# Substitutions in a minibinder against a DUF2513 domain-containing protein

The target was a DUF2513 domain-containing protein.

Target sequence: MSINKTLVMQILTVLSEQTPKRVSVERLGLCDQQTLAKHLMYMAHEDLIDNDADEVVGLDTSGEISHFESCGITSLGISYIGRDDGIHKELHAVNISLDVNELRQLLLDNVAANAEPDQKQKLTNAIASLSRETLVEVCKELIVKGLTAGTVLTWLRNFIP

Starting binder: SAPMSESEYRLNGFLIRTLQRVVELIDDDSPSVRELRRSARRLLEAYDARDFVEMRRLQKRVERQIERVAAERAQ

The predicted pose of the binder on its target:
């Protein structure tokens, strides 16, 4: 599975808002444990979060994920989220009033109408589990990059592993 | 060319209305922002009229205009 930049941005945004308090990212319920482990190790390796890459994910003796460290943001992580596509602040300001349940249903309707039968349930489950913050980022990507007809499923597929 | 499915049409409506709200919140009245606001309004009008050729043209224009505004704000 590749790194989901939207998830990285979502995690960093939460850490930035809570700084200097460290955050248990697992308790935010953003994604499954395997996805979270891959992303936190990546972010630690890139010095976006104040954790060691070999410690941020704890493994038991069988190699299964046992725990996650709480995370803090670095100055590089703050710089990373400060990079903007010109309307990011305004999209974030709209976030409070954005009807994420309506967006979720519209995405589900698109999957139901247009997705291949063998991917339909996987995409449905993924969309149903997206956090509010992830849906805001999906909205931003679709406004900027995915407004062309016929590309929505391609964007969703790349956006949701 | 191909007609937009009803599910795609409704999703585009949500996104275009959200774009309208976003561009109205920009606290800057530069020529680039004025052009973006104008294009966003025209996009909503084309959407309401189900003029999908014009929608696609305006969507590409809006994308470029967002990039221009972003470059200017990065200064």
């Amino acid at each position: 599975m590749s790194i989901n930049k939207t998830l990285v941005m979502q995690i960093l945004t939460v850490l930035s808002e809570q700084t200097p308090k460290r955050v248990s990212v697992e308790r935010l319920g953003l994604c499954d444990q395997q996805t979270l482990a891959k992303h936190l190790m990546y972010m630690a390796h890139e010095d976006l979060i104040d954790n060691d890459a070999d410690e941020v994910v704890g493994l038991d003796t069988s190699g299964e994920i046992s725990h996650f460290e709480s995370c803090g943001i670095t100055s590089l992580g703050i710089s990373y989220i400060g990079r903007d596509d010109g309307i990011h602040k305004e999209l974030h300001a709209v976030n409070i009033s954005l009807d994420v349940n309506e967006l979720r249903q519209l995405l589900l309707d698109n999957v139901a109408a247009n997705a291949e039968p063998d991917q339909k349930q996987k995409l449905t489950n993924a969309i149903a589990s997206l956090s509010r913050e992830t849906l805001v980022e999906v909205c931003k990507e679709l406004i900027v990059k995915g407004l062309t007809a016929g590309t929505v499923l391609t964007w969703l597929r790349n956006f949701i592993p | 060319s191909a007609p937009m499915s009803e599910s795609e049409y409704r999703l585009n409506g949500f996104l275009i209305r959200t774009l309208q709200r976003v561009v109205e919140l920009i606290d800057d009245d530069s020529p680039s922002v004025r052009e973006l606001r104008r294009s966003a309004r025209r996009l909503l009008e084309a959407y309401d009229a189900r003029d999908f050729v014009e929608m696609r043209r305006l969507q590409k224009r809006v994308e470029r205009q967002i990039e221009r505004v972003a470059a200017e704000r990065a200064q």

Every structure and outcome here was computed, with predicted interfaces rather than experiments deciding how each mutant fared.

## 1. Arg10 to Glu, Leu25 to Gln

These helix 1 substitutions were predicted to destabilize the complex, leaving the starting design as the incumbent. Binder Arg10 had formed a salt bridge with target Asp109, which a negatively charged glutamate could not replace. The binder also shifted, and Gln25 met target Val94 where leucine had met Glu90, so the lost bridge was only one possible cause.

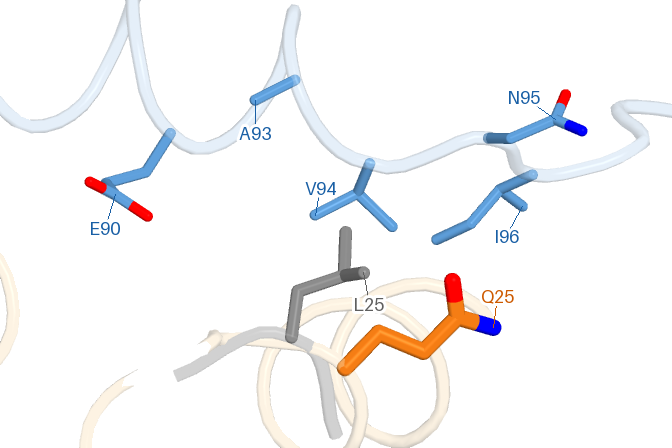
Leu25 to Gln near target Glu90 and Val94, with the old side chain gray, the new one orange and target residues blue. Each close-up shows one of several predicted models, with close polar atoms joined by dashes; the text goes by what most predictions agree on, which may be fewer bonds.

## 2. Asn12 to Tyr, Phe14 to Lys

This helix 1 pair was computed to be strongly unfavorable, and no reliable binding mode emerged. Binder Asn12 had only grazed target Leu147, but Phe14 had nestled against target Leu98, Glu102, Leu103 and Leu106. Placing a charge among those leucines was probably costly.

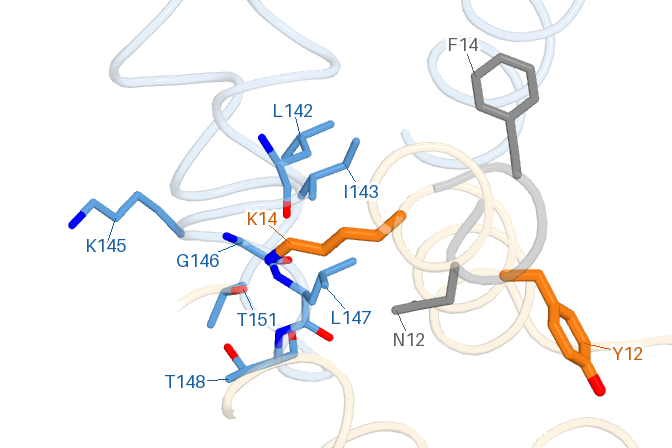
Phe14 to Lys and Asn12 to Tyr, overlaid on the earlier pose, with target Leu142, Ile143 and Leu147.

## 3. Phe14 to Met, Arg17 to Gln, Arg21 to Gln, Glu63 to Lys

The mutant was predicted to bind worse. Binder Met14 kept most of the ring's partners but lost target Leu98, while Gln21, further along helix 1, retained the hydrogen bond to target Ser97 but lost Val94. Positions 17 and 63 had been marginal, so thinner nonpolar contact seemed the likeliest explanation.

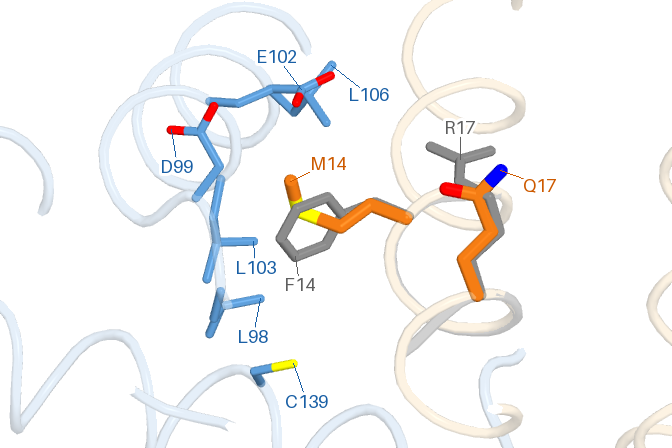
Phe14 to Met and Arg17 to Gln beside target Leu98, Glu102, Leu103 and Leu106.

## 4. Arg10 to Tyr, Leu15 to His, Arg21 to Ala, Arg73 to Leu

Together these were far inferior by the score, and the binder could not be placed with confidence. In helix 1, polar histidine replaced a leucine that had lain against target Leu142, Ile143 and Leu147. The other substitutions removed the binder's salt bridges to target Asp109 and Glu90 and its hydrogen bond to Ser97. Any of these losses could have mattered.

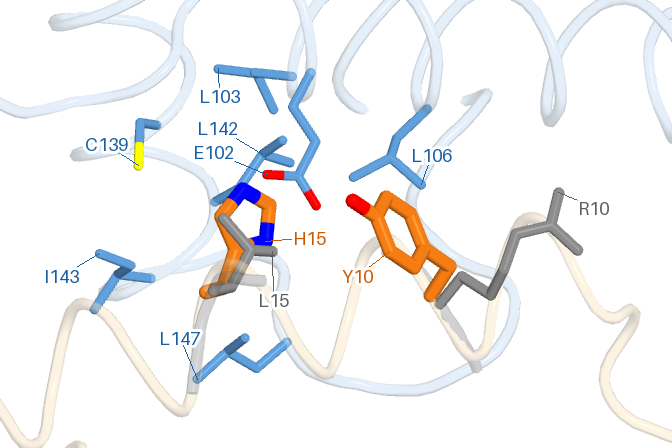
Leu15 to His and Arg10 to Tyr, overlaid on the earlier pose, with target Leu106, Leu142, Ile143 and Leu147.

## 5. Ile66 to Leu, Arg73 to Pro

Changing these helix 3 residues was computed to be unfavorable. Binder Leu66 lost isoleucine's contact with target Ile87, although binder Ala70 picked it up. Pro73 gave up both the salt bridge to target Glu90 and a hydrogen bond to the Gly86 backbone, and may also have frayed the helix end.

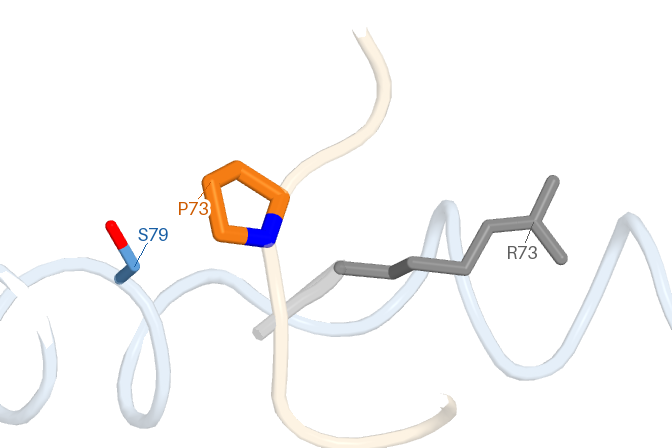
Arg73 to Pro near target Ser79, with the old binder overlaid on the new pose.

## 6. Glu8 to Ser, Ala70 to Tyr

Predicted binding was essentially unchanged, and the incumbent stayed. Binder Ser8, early in helix 1, traded a hydrogen bond to the target Gly150 backbone for bonds to Asn110 and Asn114. In helix 3, Tyr70 reached target Gly86 and Ile87 and hydrogen-bonded to His88. These extra contacts brought no net gain.

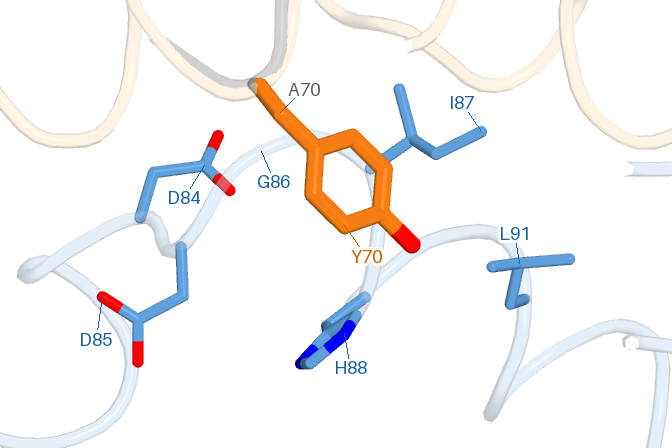
Ala70 to Tyr beside target Gly86, Ile87 and His88.

## 7. Glu8 to Thr, Leu25 to His

This pair was computed to be about neutral and was not kept. Binder Thr8 hydrogen-bonded to target Asn110 and touched Ala149, while His25 kept target Glu90 and added Ala93. Both positions, at opposite ends of helix 1, appeared to allow some polar alternatives.

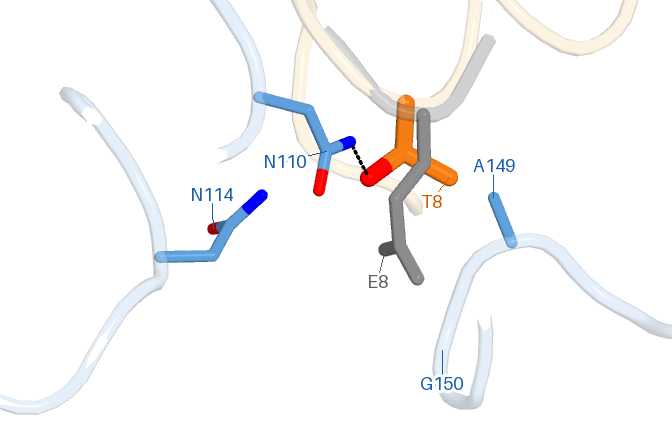
Glu8 to Thr among target Asn110, Asn114, Ala149 and Gly150.

## 8. Phe14 to Thr, Leu15 to Phe

The two substitutions were predicted to destabilize the complex severely, leaving no trustworthy pose. Threonine was probably too small to cover the target leucines around binder position 14, and a rigid ring at 15 may have crowded target Leu142, Ile143 and Leu147.

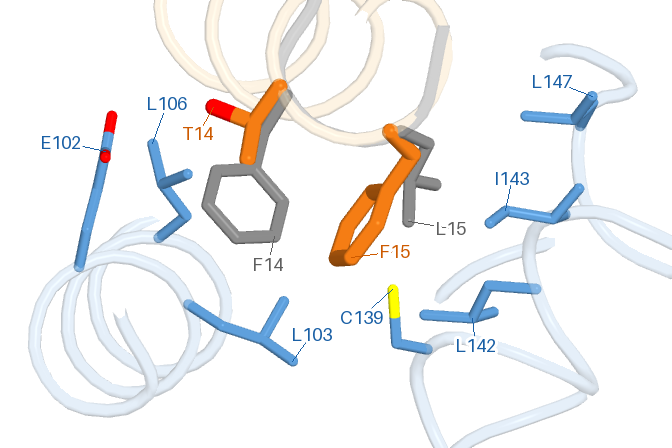
Leu15 to Phe and Phe14 to Thr, overlaid on the earlier pose, with target Leu103, Leu106, Leu142 and Ile143.

## 9. Leu11 to Phe, Asn12 to Ile, Leu25 to Phe, Glu63 to Asp

This mutant was predicted to bind much worse, and its placement was uncertain. Binder Leu11, in helix 1, had fitted against target Leu106, Leu107 and Val152, where phenylalanine may have been too bulky. The other three positions had made lighter contact but could not be ruled out.

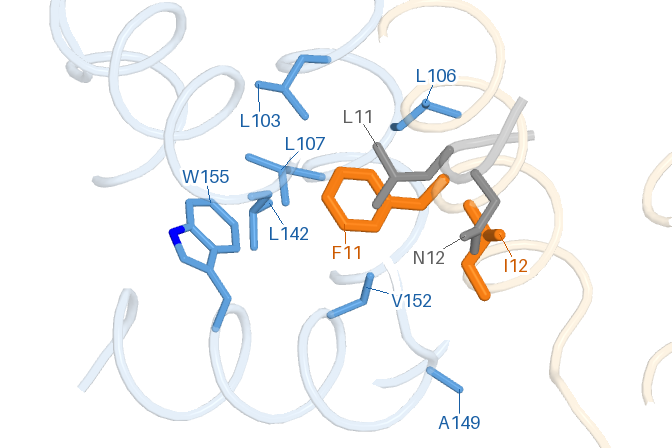
Leu11 to Phe and Asn12 to Ile with target Leu106, Leu107 and Val152.

## 10. Glu8 to Asp, Arg10 to Glu, Arg17 to Tyr, Leu19 to Pro

These helix 1 changes were computed to be highly unfavorable, with no dependable model of the complex. Binder Leu19 had rested against target Ile143, and proline, lacking a backbone amide hydrogen, likely disrupted the main binding helix. Glu10 again put a negative charge opposite target Asp109.

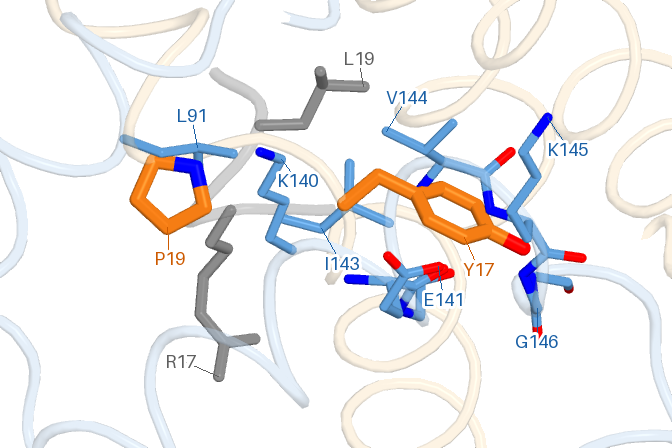
Leu19 to Pro and Arg17 to Tyr, overlaid on the earlier pose, with target Leu91, Leu142 and Ile143.

## 11. Ser5 to Asn, Val22 to Ile

The pair was predicted to stabilize the complex and became the incumbent. In the binder's opening loop, Asn5 hydrogen-bonded to target Asn114, which serine had only brushed. Ile22 in helix 1 kept target Leu91 and Val94 but lost Ile87 and Glu90. The new bond or a snugger nonpolar fit might have explained the gain.

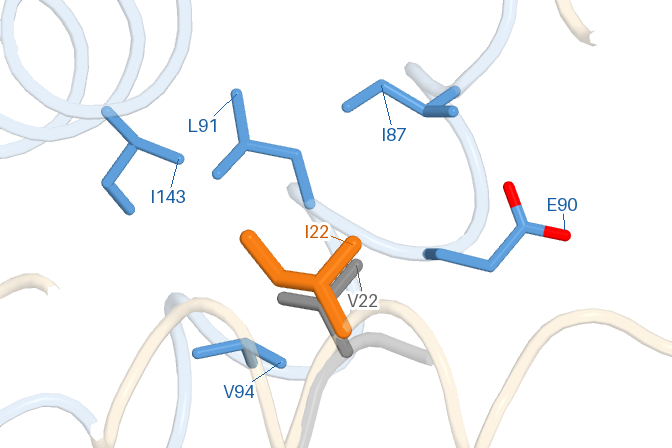
Val22 to Ile among target Ile87, Glu90, Leu91 and Val94.

## 12. Asn5 to His, Glu8 to Pro

By the score this mutant was far inferior, and it found no convincing position on the target. It replaced the binder asparagine that bonded to target Asn114 and the glutamate that touched Ala149. Since serine and threonine had been tolerated at position 8, proline may have distorted the start of helix 1.

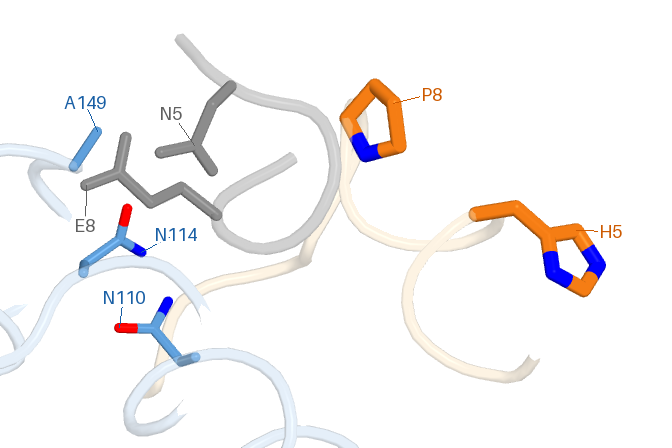
Glu8 to Pro and Asn5 to His, overlaid on the earlier pose, with target Asn110, Asn114 and Ala149.

## 13. Ser7 to Ala, Arg56 to His, Gln59 to Gly, Glu63 to Gln

The combination was computed to be favorable, and all four were carried forward. Binder Ala7, whose side chain suits a helix, exchanged a hydrogen bond to target Asn114 for close contact with Asp109 and Asn110. In helix 3, His56, Gly59 and Gln63 only skimmed the target between Ile143 and Thr148, with Gly59 loosening the contact with Leu147. The contacts did not single out a cause.

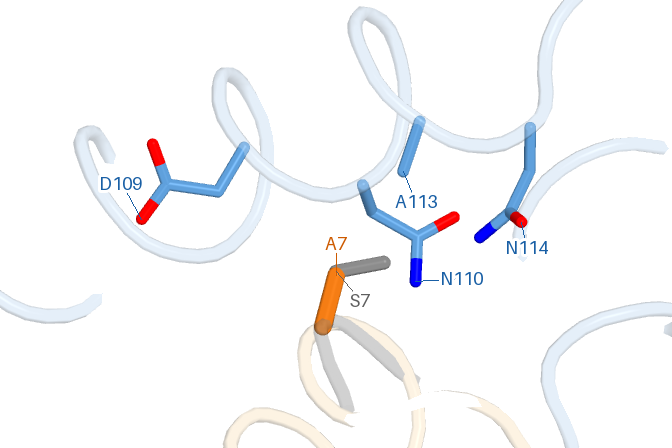
Ser7 to Ala beside target Asp109, Asn110 and Asn114.

## 14. Phe14 to Glu, Arg17 to His

A large destabilization was predicted, and no credible complex formed. Binder Arg17 had scarcely reached target Glu102, making position 14 the stronger suspect. A carboxylate there would have faced both the target's leucines and the like charge of Glu102.

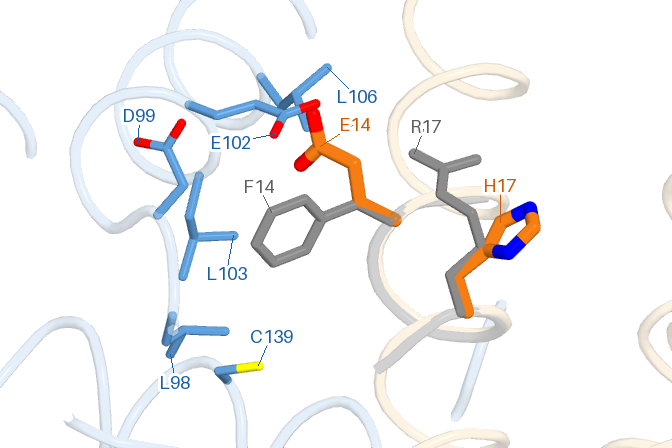
Phe14 to Glu and Arg17 to His, overlaid on the earlier pose, with target Leu98, Glu102, Leu103 and Leu106.

## 15. Ala7 to Ser, Glu8 to Asp, Phe14 to Trp, Ala70 to Glu

This mutant was predicted to bind worse. Binder Trp14 kept all of phenylalanine's partners, added target Cys139 and hydrogen-bonded to Glu102. Asp8 bonded to target Asn110 and Asn114, and Glu70 met Gly86. Only Ser7 loosened its hold, on target Asp109 and Asn110, so the contacts explained the decline poorly.

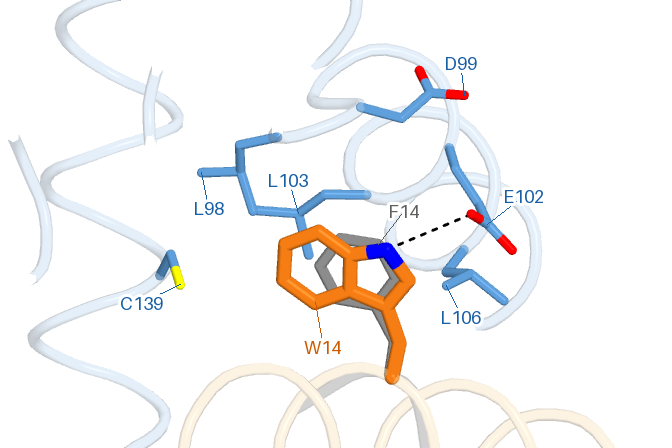
Phe14 to Trp among target Leu98, Glu102, Leu106 and Cys139.

## 16. Glu8 to Lys, Arg73 to His

These substitutions were computed to be very unfavorable, and the pose became unreliable. Binder Glu8 had been only lightly engaged, whereas Arg73 had bonded to the target Gly86 backbone and paired with Glu90, despite lying near the positive Lys89. The shorter, mostly neutral histidine probably could not do the same, though Lys8 may have contributed.

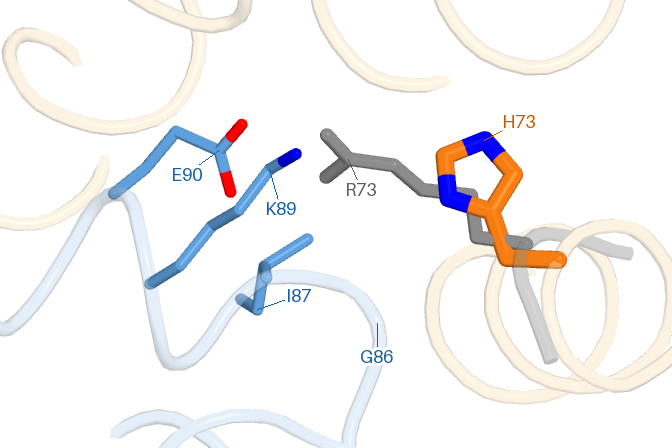
Arg73 to His, overlaid on the earlier pose, with target Gly86, Lys89 and Glu90.

## 17. Asn12 to Ala, Thr18 to Ile, Ile26 to Met, Ala49 to Arg

The mutant was about level by the score and was set aside. Binder Ile18 gained target Val94 and Leu98 but lost Cys139, while binder Leu11 lost target Leu107. Met26, in the loop after helix 1, added target Ile87. Neither Ala12 nor Arg49, in helix 2, engaged the target. Gains and losses may have cancelled.

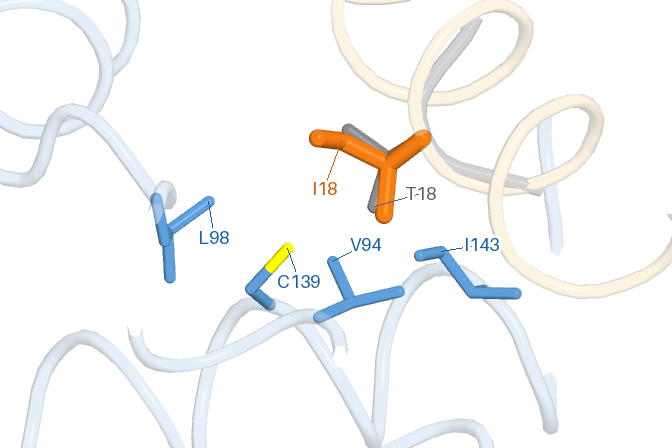
Thr18 to Ile among target Val94, Leu98, Cys139 and Ile143.

## 18. Arg17 to Lys, Ile26 to Met

This pair was predicted to bind better and replaced the incumbent. Binder Lys17 gave up a faint contact with target Glu102, while the long, flexible Met26 reached target Ile87 as well as Glu90. That nonpolar contact plausibly helped, but Met26 had also appeared in the neutral mutant 17 and was never tested alone.

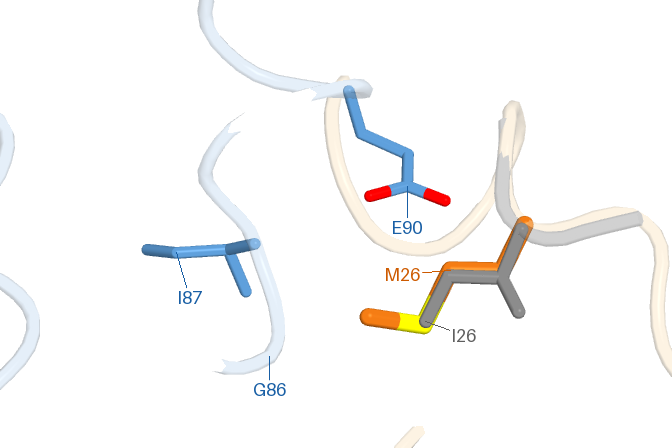
Ile26 to Met beside target Gly86, Ile87 and Glu90.

## The final design

Mutant 18 was the best overall, carrying the substitutions of mutants 11, 13 and 18. It had a confidently modelled interface and was far superior to the start by the score.

Final binder: SAPMNEAEYRLNGFLIKTLQRIVELMDDDSPSVRELRRSARRLLEAYDARDFVEMHRLGKRVQRQIERVAAERAQ

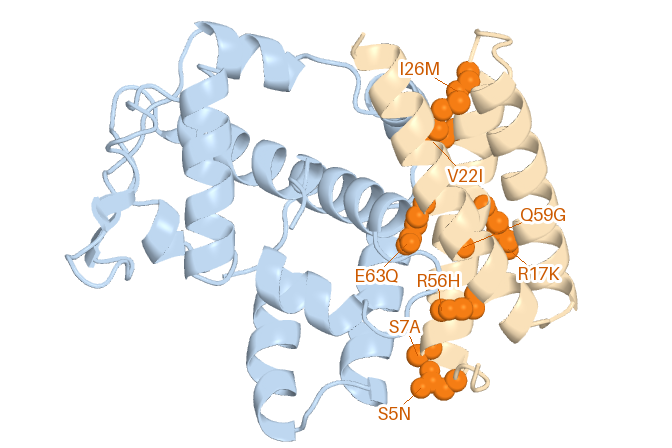
The final complex, with the target pale blue, the binder pale orange and side chains that differ from the start as orange spheres.

## What the predictions favored

The predictions favored an unbroken helix 1 with a nonpolar face. Binder Leu11 met target Leu106, Leu107 and Val152, Phe14 covered Leu98, Leu103 and Leu106, and Leu15 lay against Leu142, Ile143 and Leu147. Binder Thr18 and Leu19 also met target Ile143, while the aliphatic Ile22 and Met26 extended the surface to target Ile87.

At the edges, the best design had a small Ala7 against target Asp109 and hydrogen bonds from binder Asn5, Arg21 and Gln63 to target Asn114, Ser97 and the Lys145 backbone, respectively. The long, positive Arg73 paired with target Asp84 and Glu90.

Because substitutions always came in groups, the cautions remained inferences. The predictions disfavored replacing binder Leu11, Phe14, Leu15 or Arg73, and above all putting charged or polar residues at 14 and 15, larger rings at 11 and 15, or proline in helix 1. Glutamate at 10, facing target Asp109, also fared poorly.